# Minibinder mutations against a terpene cyclase/mutase family protein

The target was a terpene cyclase/mutase family protein from a Euryarchaeota archaeon.

Target sequence: MLEDDQPAVQYLTLKELVGKAEDDPEVQAAKELIPKKGWAADVLVRQNSKGWWVGAESLYQPKYLSTNWMLLVLSDLALTKEDPRIERACDLWIRRYSRAEGGFAIERDKKAHLCTTGNMARALVRFGYADHPDVARAFEWFVEHRDKNGGWSCFGSGRNLDSWEPMSAFAVYPKKKWTEGMKRAVEAAAEFYLQRELHRQGDHYEPWYRFHYPTHYYYDLLVGLDFMTALGYGDDPRLKHAFTHLKEKRRSDGRWNLDAIHPDVEGSIAEWYAKHPKHAPVPFGIEAAGKPSKMITLRAMIVLERLERAK

Starting binder sequence: MEEYKKRAEKLEKEGGSKEALNEFLDLFYDYVMHMYHSGELTDEEVREASDIYDRIEEALEKA

Predicted structure:
Amino acid sequence: MLEDDQPAVQYLTLKELVGKAEDDPEVQAAKELIPKKGWAADVLVRQNSKGWWVGAESLYQPKYLSTNWMLLVLSDLALTKEDPRIERACDLWIRRYSRAEGGFAIERDKKAHLCTTGNMARALVRFGYADHPDVARAFEWFVEHRDKNGGWSCFGSGRNLDSWEPMSAFAVYPKKKWTEGMKRAVEAAAEFYLQRELHRQGDHYEPWYRFHYPTHYYYDLLVGLDFMTALGYGDDPRLKHAFTHLKEKRRSDGRWNLDAIHPDVEGSIAEWYAKHPKHAPVPFGIEAAGKPSKMITLRAMIVLERLERAK
Amino acid sequence: MEEYKKRAEKLEKEGGSKEALNEFLDLFYDYVMHMYHSGELTDEEVREASDIYDRIEEALEKA
Repeated sequence: MLEDDQPAVQYLTLKELVGKAEDDPEVQAAKELIPKKGWAADVLVRQNSKGWWVGAESLYQPKYLSTNWMLLVLSDLALTKEDPRIERACDLWIRRYSRAEGGFAIERDKKAHLCTTGNMARALVRFGYADHPDVARAFEWFVEHRDKNGGWSCFGSGRNLDSWEPMSAFAVYPKKKWTEGMKRAVEAAAEFYLQRELHRQGDHYEPWYRFHYPTHYYYDLLVGLDFMTALGYGDDPRLKHAFTHLKEKRRSDGRWNLDAIHPDVEGSIAEWYAKHPKHAPVPFGIEAAGKPSKMITLRAMIVLERLERAK
Repeated sequence: MEEYKKRAEKLEKEGGSKEALNEFLDLFYDYVMHMYHSGELTDEEVREASDIYDRIEEALEKA
């Protein structure tokens, strides 16, 4: 992870695992390279001069190559609005997706959408927009739109673990900005996830046991461990199953594989895409499935480091 | 799923504008994909949803 071919991974490793300060010369050298080489550079080179990817008419379609999806990937790579290309894209994204009641929605929707709001709020905080009024309204919107069981639901249906995006947004939102309502919302949602041990809703769902990147809007056990440990719940014994799975997937060389790239296209979904090819997504991946992954290894090691520090 | 089925039936029986039909198709597609990948829909339910999608898409072509 300290190889310089992926400066974003190098930067995050130095900061999150080695524990070096932001002003450390090695950290600053890696940071400078993030927009210049590797995955972030490859994504940025495809950006239009007006700030979008693929087409301006929809920031959401086509999945997973358009502006929304590229910004989610870039938000994982330690870029911020200090880069004018990021700022230009984020300004367009906010302008298109903000809704008057709070939260964010794609162009076709007049009302804010939970999963879009969660992903976008998280990305915008990472990009340096934590003080933006629309971001603040999105976090209040999460508080107002909790499900009765303490979690959230994009489509009003019962299990809710896969509506994880609000928790992931709170995991990066500065604690100094949290209201009492936000604190209670996170505590209730944490209890919702812990009661289910990050995986139990009556039925086993195999894709939750495969580690994916890019994440898009999909849930897996590493996604759950990431936001739960970031929010300070890493020492809760109800995470044992998820941690056991994480540790069992560790290779003898200390790395983790990328298990799959979403979408997992098989069965009835494969039939749907064959029948409706205009709506079939184009998978986006920056690493090969079935091979050691810098991104999955980074996330896994950060999660384990948070657990060790909680002891 | 039942709520989306009822909405689809209403659109088929009463008709809808091109805008209403397109909005349903986009929302229903995202609903089905999200719910299947969350383990809330079976393969058979996805196939049923695909048939509903076809009927609304056909209605859109006539609108």

All structures and binding effects were computed predictions, presumably reasonable but never measured.

## Trial 1: Y to E at position 4, Y to S at position 53

Binder Y4 grazed target F155, while binder Y53 lay against target W272, H276 and H279, hydrogen-bonding to the last. With both mutations, predicted engagement faded sharply. Of these contacts, only S53 packing against H276 remained, suggesting that the ring mattered, although neither mutation was isolated.

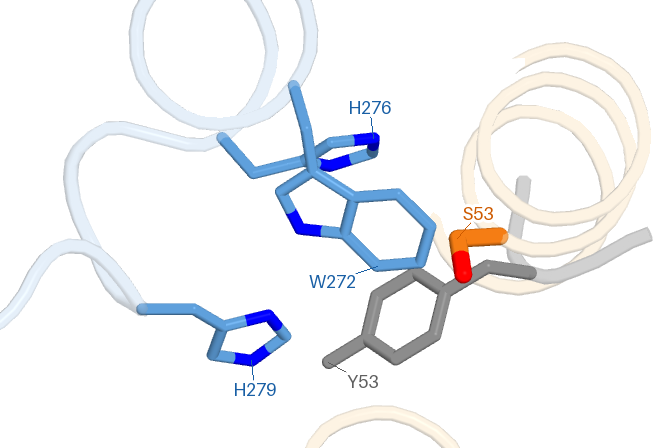
Y to S at position 53 (old side chain gray, new orange), with target W272, H276 and H279 (blue). Here and below, any dashes link polar atoms that lie close in one sampled model; the text goes by what most predictions agree on, which may be fewer bonds.

## Trial 2: Y to F at position 29, Y to L at position 36

Binder Y29 contacted target W272, Y273 and H279, hydrogen-bonding to the H279 backbone; binder Y36 met target Y205 and I269. Built from the starting design, this variant was predicted to be much the weaker binder. It could not be placed reliably, leaving the cause unclear.

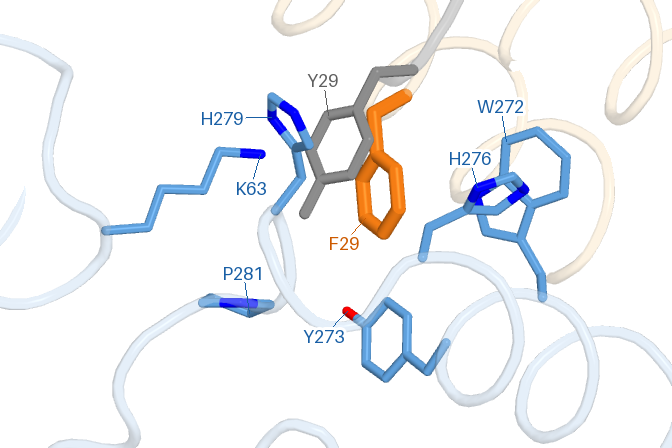
Y to F at position 29, with target W272, Y273 and H279.

## Trial 3: H to Q at position 34

Binder H34 rested against target C154 and F155 and hydrogen-bonded to D162. The modelled mutant looked like a step backward. Q34 kept only F155, suggesting that histidine's ring combined packing and hydrogen bonding better than a flexible amide.

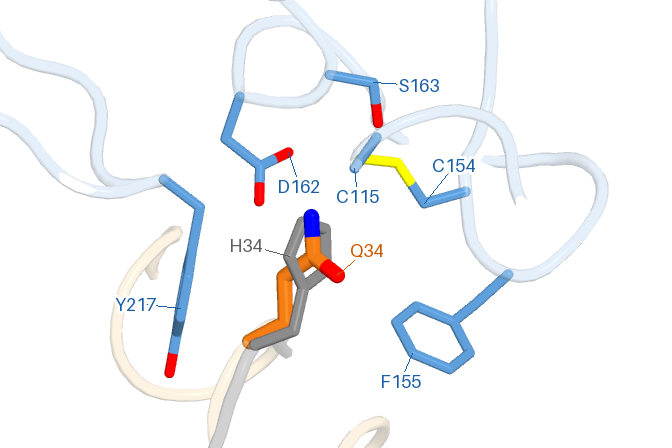
H to Q at position 34, with target C154, F155 and D162.

## Trial 4: L to E at position 27, H to F at position 37

Binder L27 brushed target R108 and F155; binder H37 met target Y218 and, through its backbone, Y205. Once both mutations were introduced, the predicted interaction strengthened, making this variant the current lead. Binder E27 made no lasting contact, whereas F37 packed against target Y218, P263, D264 and I269. Broader nonpolar packing plausibly contributed, though it was not tested separately.

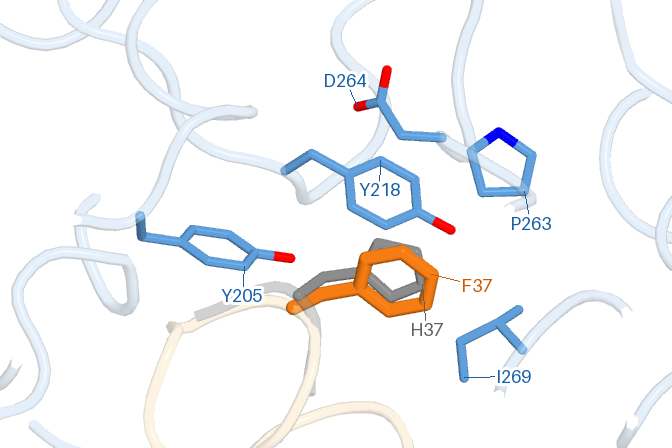
H to F at position 37, with target Y218, P263, D264 and I269.

## Trial 5: H to D at position 34, A to Q at position 49

Binder H34 contacted target C154, F155 and now N160; binder A49 skimmed target W272. The variant was computed to bind less strongly than the current lead. Q49 remained marginal, while D34 turned to target Y60 and Y217 and formed salt bridges with K63 and R108. These apparently could not replace histidine's packing.

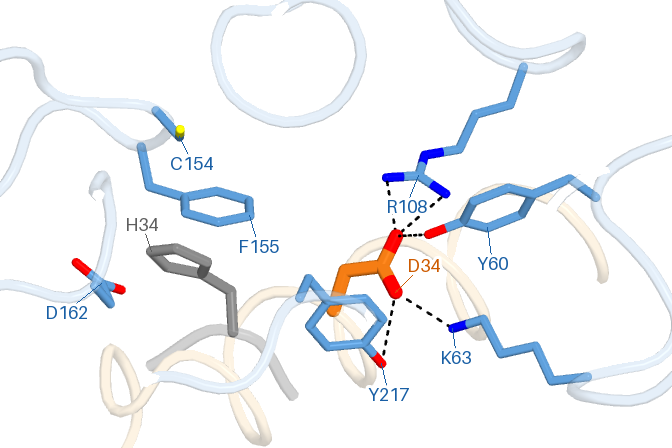
H to D at position 34, with target K63, R108, C154 and F155.

## Trial 6: Y to N at position 29, E to N at position 57

Binder Y29 packed against target W272 and H279; binder E57 scarcely reached target H276. The mutations seemed to hurt predicted binding badly. N57 had no stable contact, and N29 exchanged W272 packing for a hydrogen bond. A small amide probably covered this aromatic surface poorly.

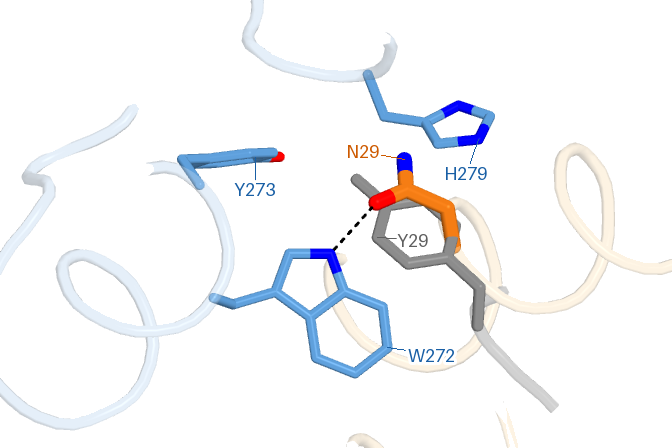
Y to N at position 29, with target W272, Y273 and H279.

## Trial 7: Y to F at position 31, V to E at position 32

Binder Y31 and V32 rested on target F155 and W272, respectively. Predicted engagement fell steeply. No reliable binding arrangement emerged; placing a carboxylate against tryptophan may have been costly, but no contacts could confirm this.

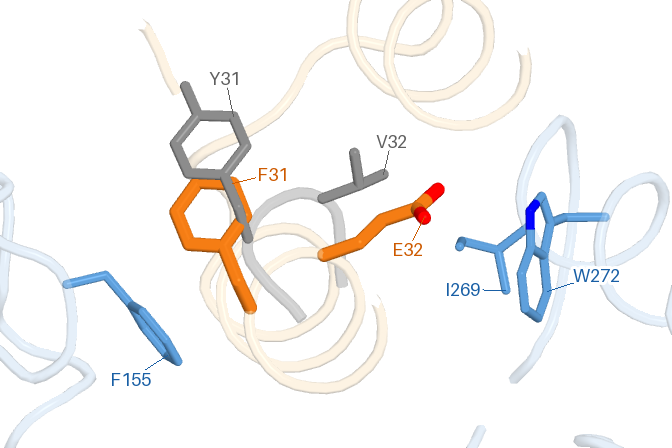
Y to F at position 31 and V to E at position 32, with target F155, I269 and W272.

## Trial 8: Y to F at position 29, Y to L at position 53

Both binder tyrosines contacted target W272 and H279, and Y53 also met H276. Built from the current lead, the variant was by far the weaker predicted binder. Both replacements kept W272 but lost H279, and L53 lost H276, suggesting that the target's histidines preferred hydroxyl-bearing rings to purely nonpolar groups.

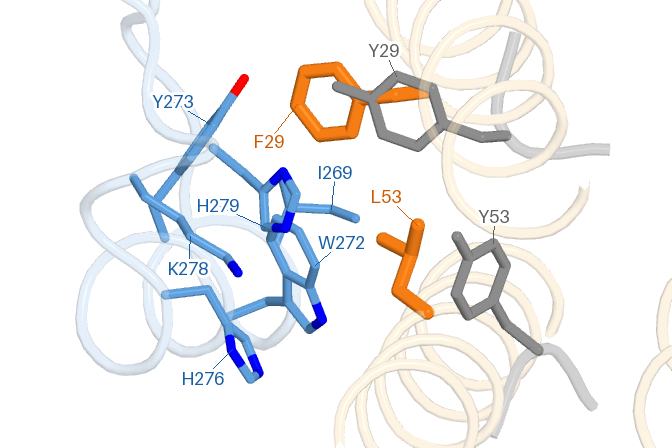
Y to F at position 29 and Y to L at position 53, with target W272, H276 and H279.

## Trial 9: A to V at position 49, D to Q at position 51

Binder A49 and D51 lightly touched target W272 and K275, respectively. The modelled mutant looked like a large step backward. Neither replacement held a contact, binder S50 lost its hydrogen bond to target K275, and binder E27 approached the like-charged target D109. These changes hardly explained so large a decline.

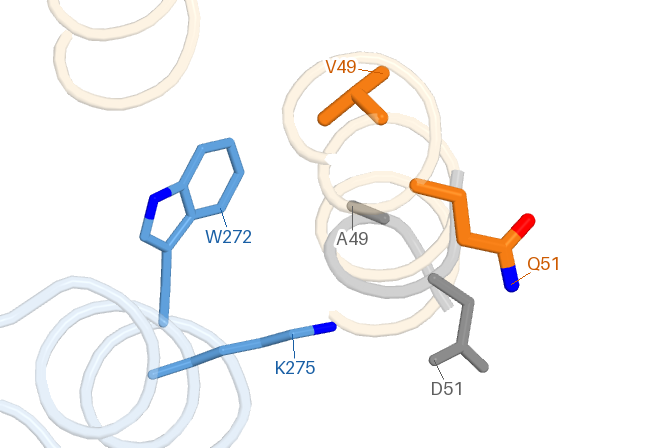
A to V at position 49 and D to Q at position 51, with target W272 and K275.

## Trial 10: D to E at position 54, E to K at position 57

Binder D54 formed a salt bridge with target K275 and hydrogen-bonded to H276, which binder E57 grazed. Once both mutations were introduced, the predicted interaction weakened. The binder shifted, E54 lost both bonds, and K57 found no steady partner. Extra length at 54 or positive charge at 57 may have been responsible.

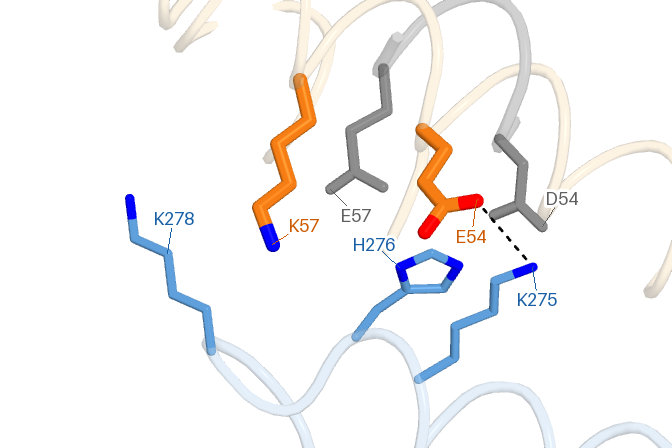
D to E at position 54 and E to K at position 57, with target K275, H276 and K278.

## Trial 11: S to N at position 38, L to A at position 60

Binder S38 touched target D162 and made a backbone hydrogen bond to Q201; binder L60 had no persistent contact. The variant was computed to bind more strongly than the current lead and replaced it. Binder A60 stayed unengaged, while N38 hydrogen-bonded to target D162, which binder H34 now also packed against. The longer amide perhaps reached this aspartate better, although A60 could have contributed indirectly.

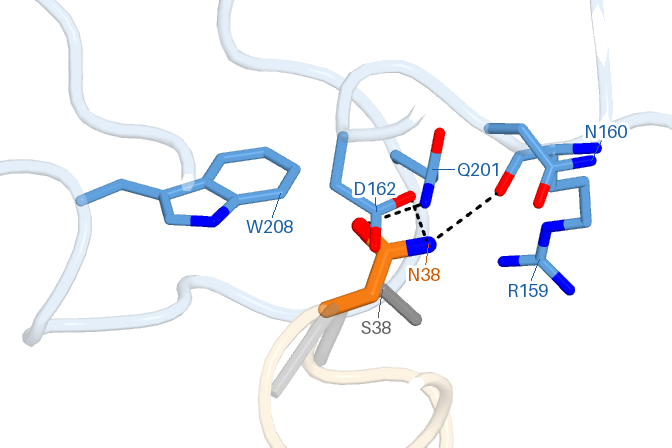
S to N at position 38, with target D162 and Q201.

## Trial 12: D to I at position 30, M to W at position 33

Binder D30 formed a salt bridge with target R108; binder M33 lay against target I269 and W272. The mutations seemed to hurt predicted binding severely. I30 lost the bridge, and W33 instead met target Y217 and Y218. Lost charge, added bulk or both were plausible causes.

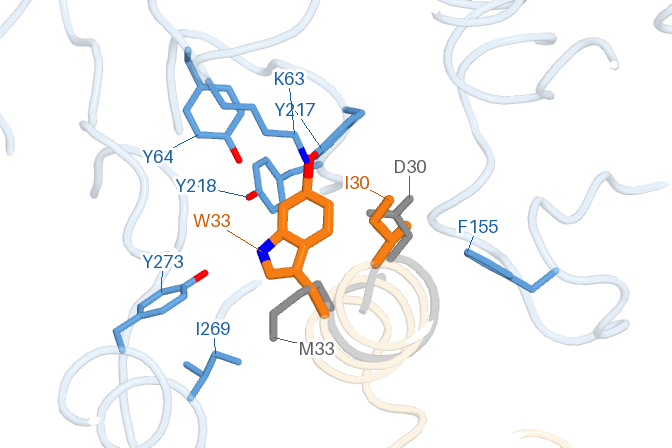
D to I at position 30 and M to W at position 33, with target Y217, Y218 and I269.

## Trial 13: M to E at position 33

In the current lead, M33 provided nonpolar packing against target I269 and W272. With glutamate, predicted engagement intensified, and the mutation was carried forward. E33 formed a salt bridge with target K63 and both packed against and hydrogen-bonded to Y273. These polar partners probably outweighed the lost hydrophobic contacts.

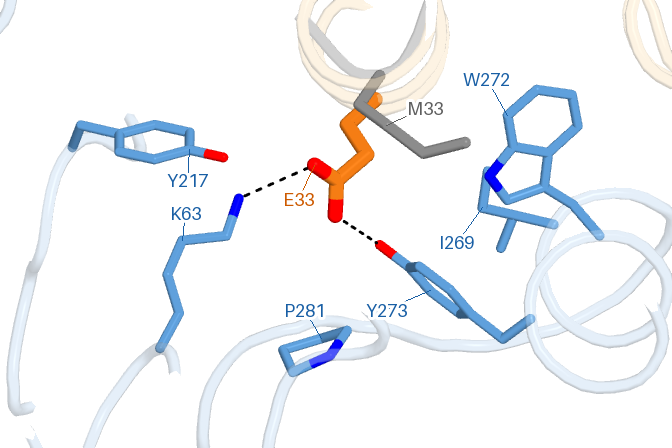
M to E at position 33, with target K63, I269, W272 and Y273.

## Trial 14: V to L at position 46

Binder V46 sat against target S268 and W272. Built from the current lead, the variant was the weaker predicted binder. L46 added target I269, but binder Y36, D43 and R47 each lost a polar contact, with target E266, S268 and E271, respectively. The larger side chain probably displaced its neighbors.

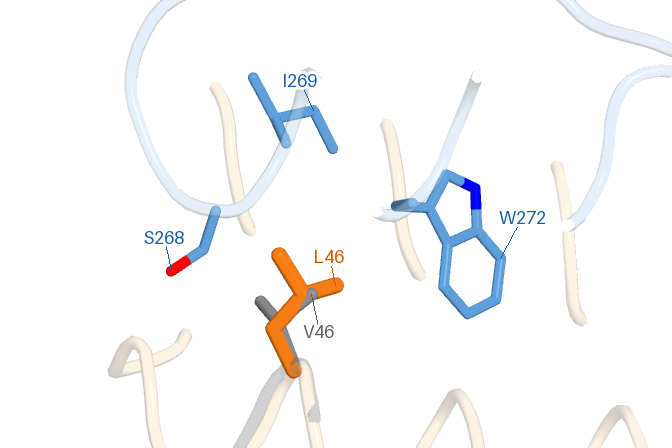
V to L at position 46, with target S268, I269 and W272.

## The final design and what the target favored

The best design, from trial 13, was predicted to bind far better than the start. It carried L to E at position 27, M to E at 33, H to F at 37, S to N at 38 and L to A at 60.

Final binder sequence: MEEYKKRAEKLEKEGGSKEALNEFLDEFYDYVEHMYFNGELTDEEVREASDIYDRIEEAAEKA

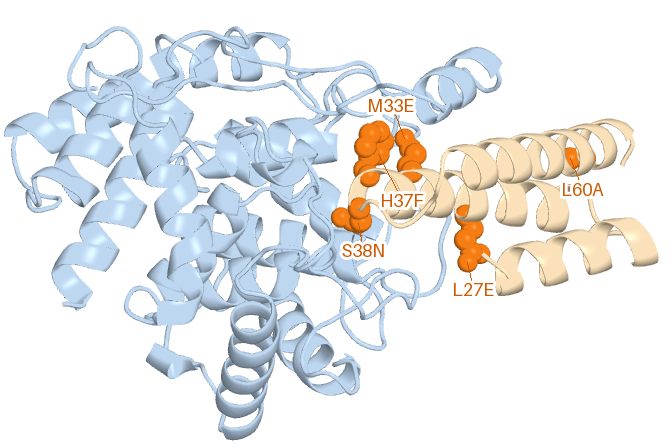
The final complex, with the target pale blue, the binder pale orange and mutated side chains as orange spheres.

The predictions favored an interface carried by the binder's second and third helices. Single mutations supported glutamate at 33 for target K63 and Y273, histidine at 34 for target C154, F155 and D162, and compact valine at 46. Paired mutations suggested, less certainly, phenylalanine at 37 beside target Y218 and I269, asparagine at 38 for target D162, tyrosines at 29 and 53 around target W272, and aspartates at 30 and 54 for target R108 and K275.

The predictions disfavored variants that replaced those tyrosines, put a negative charge at 32, or added bulk at 33, 46 or 49. New contacts often failed to compensate for those they displaced.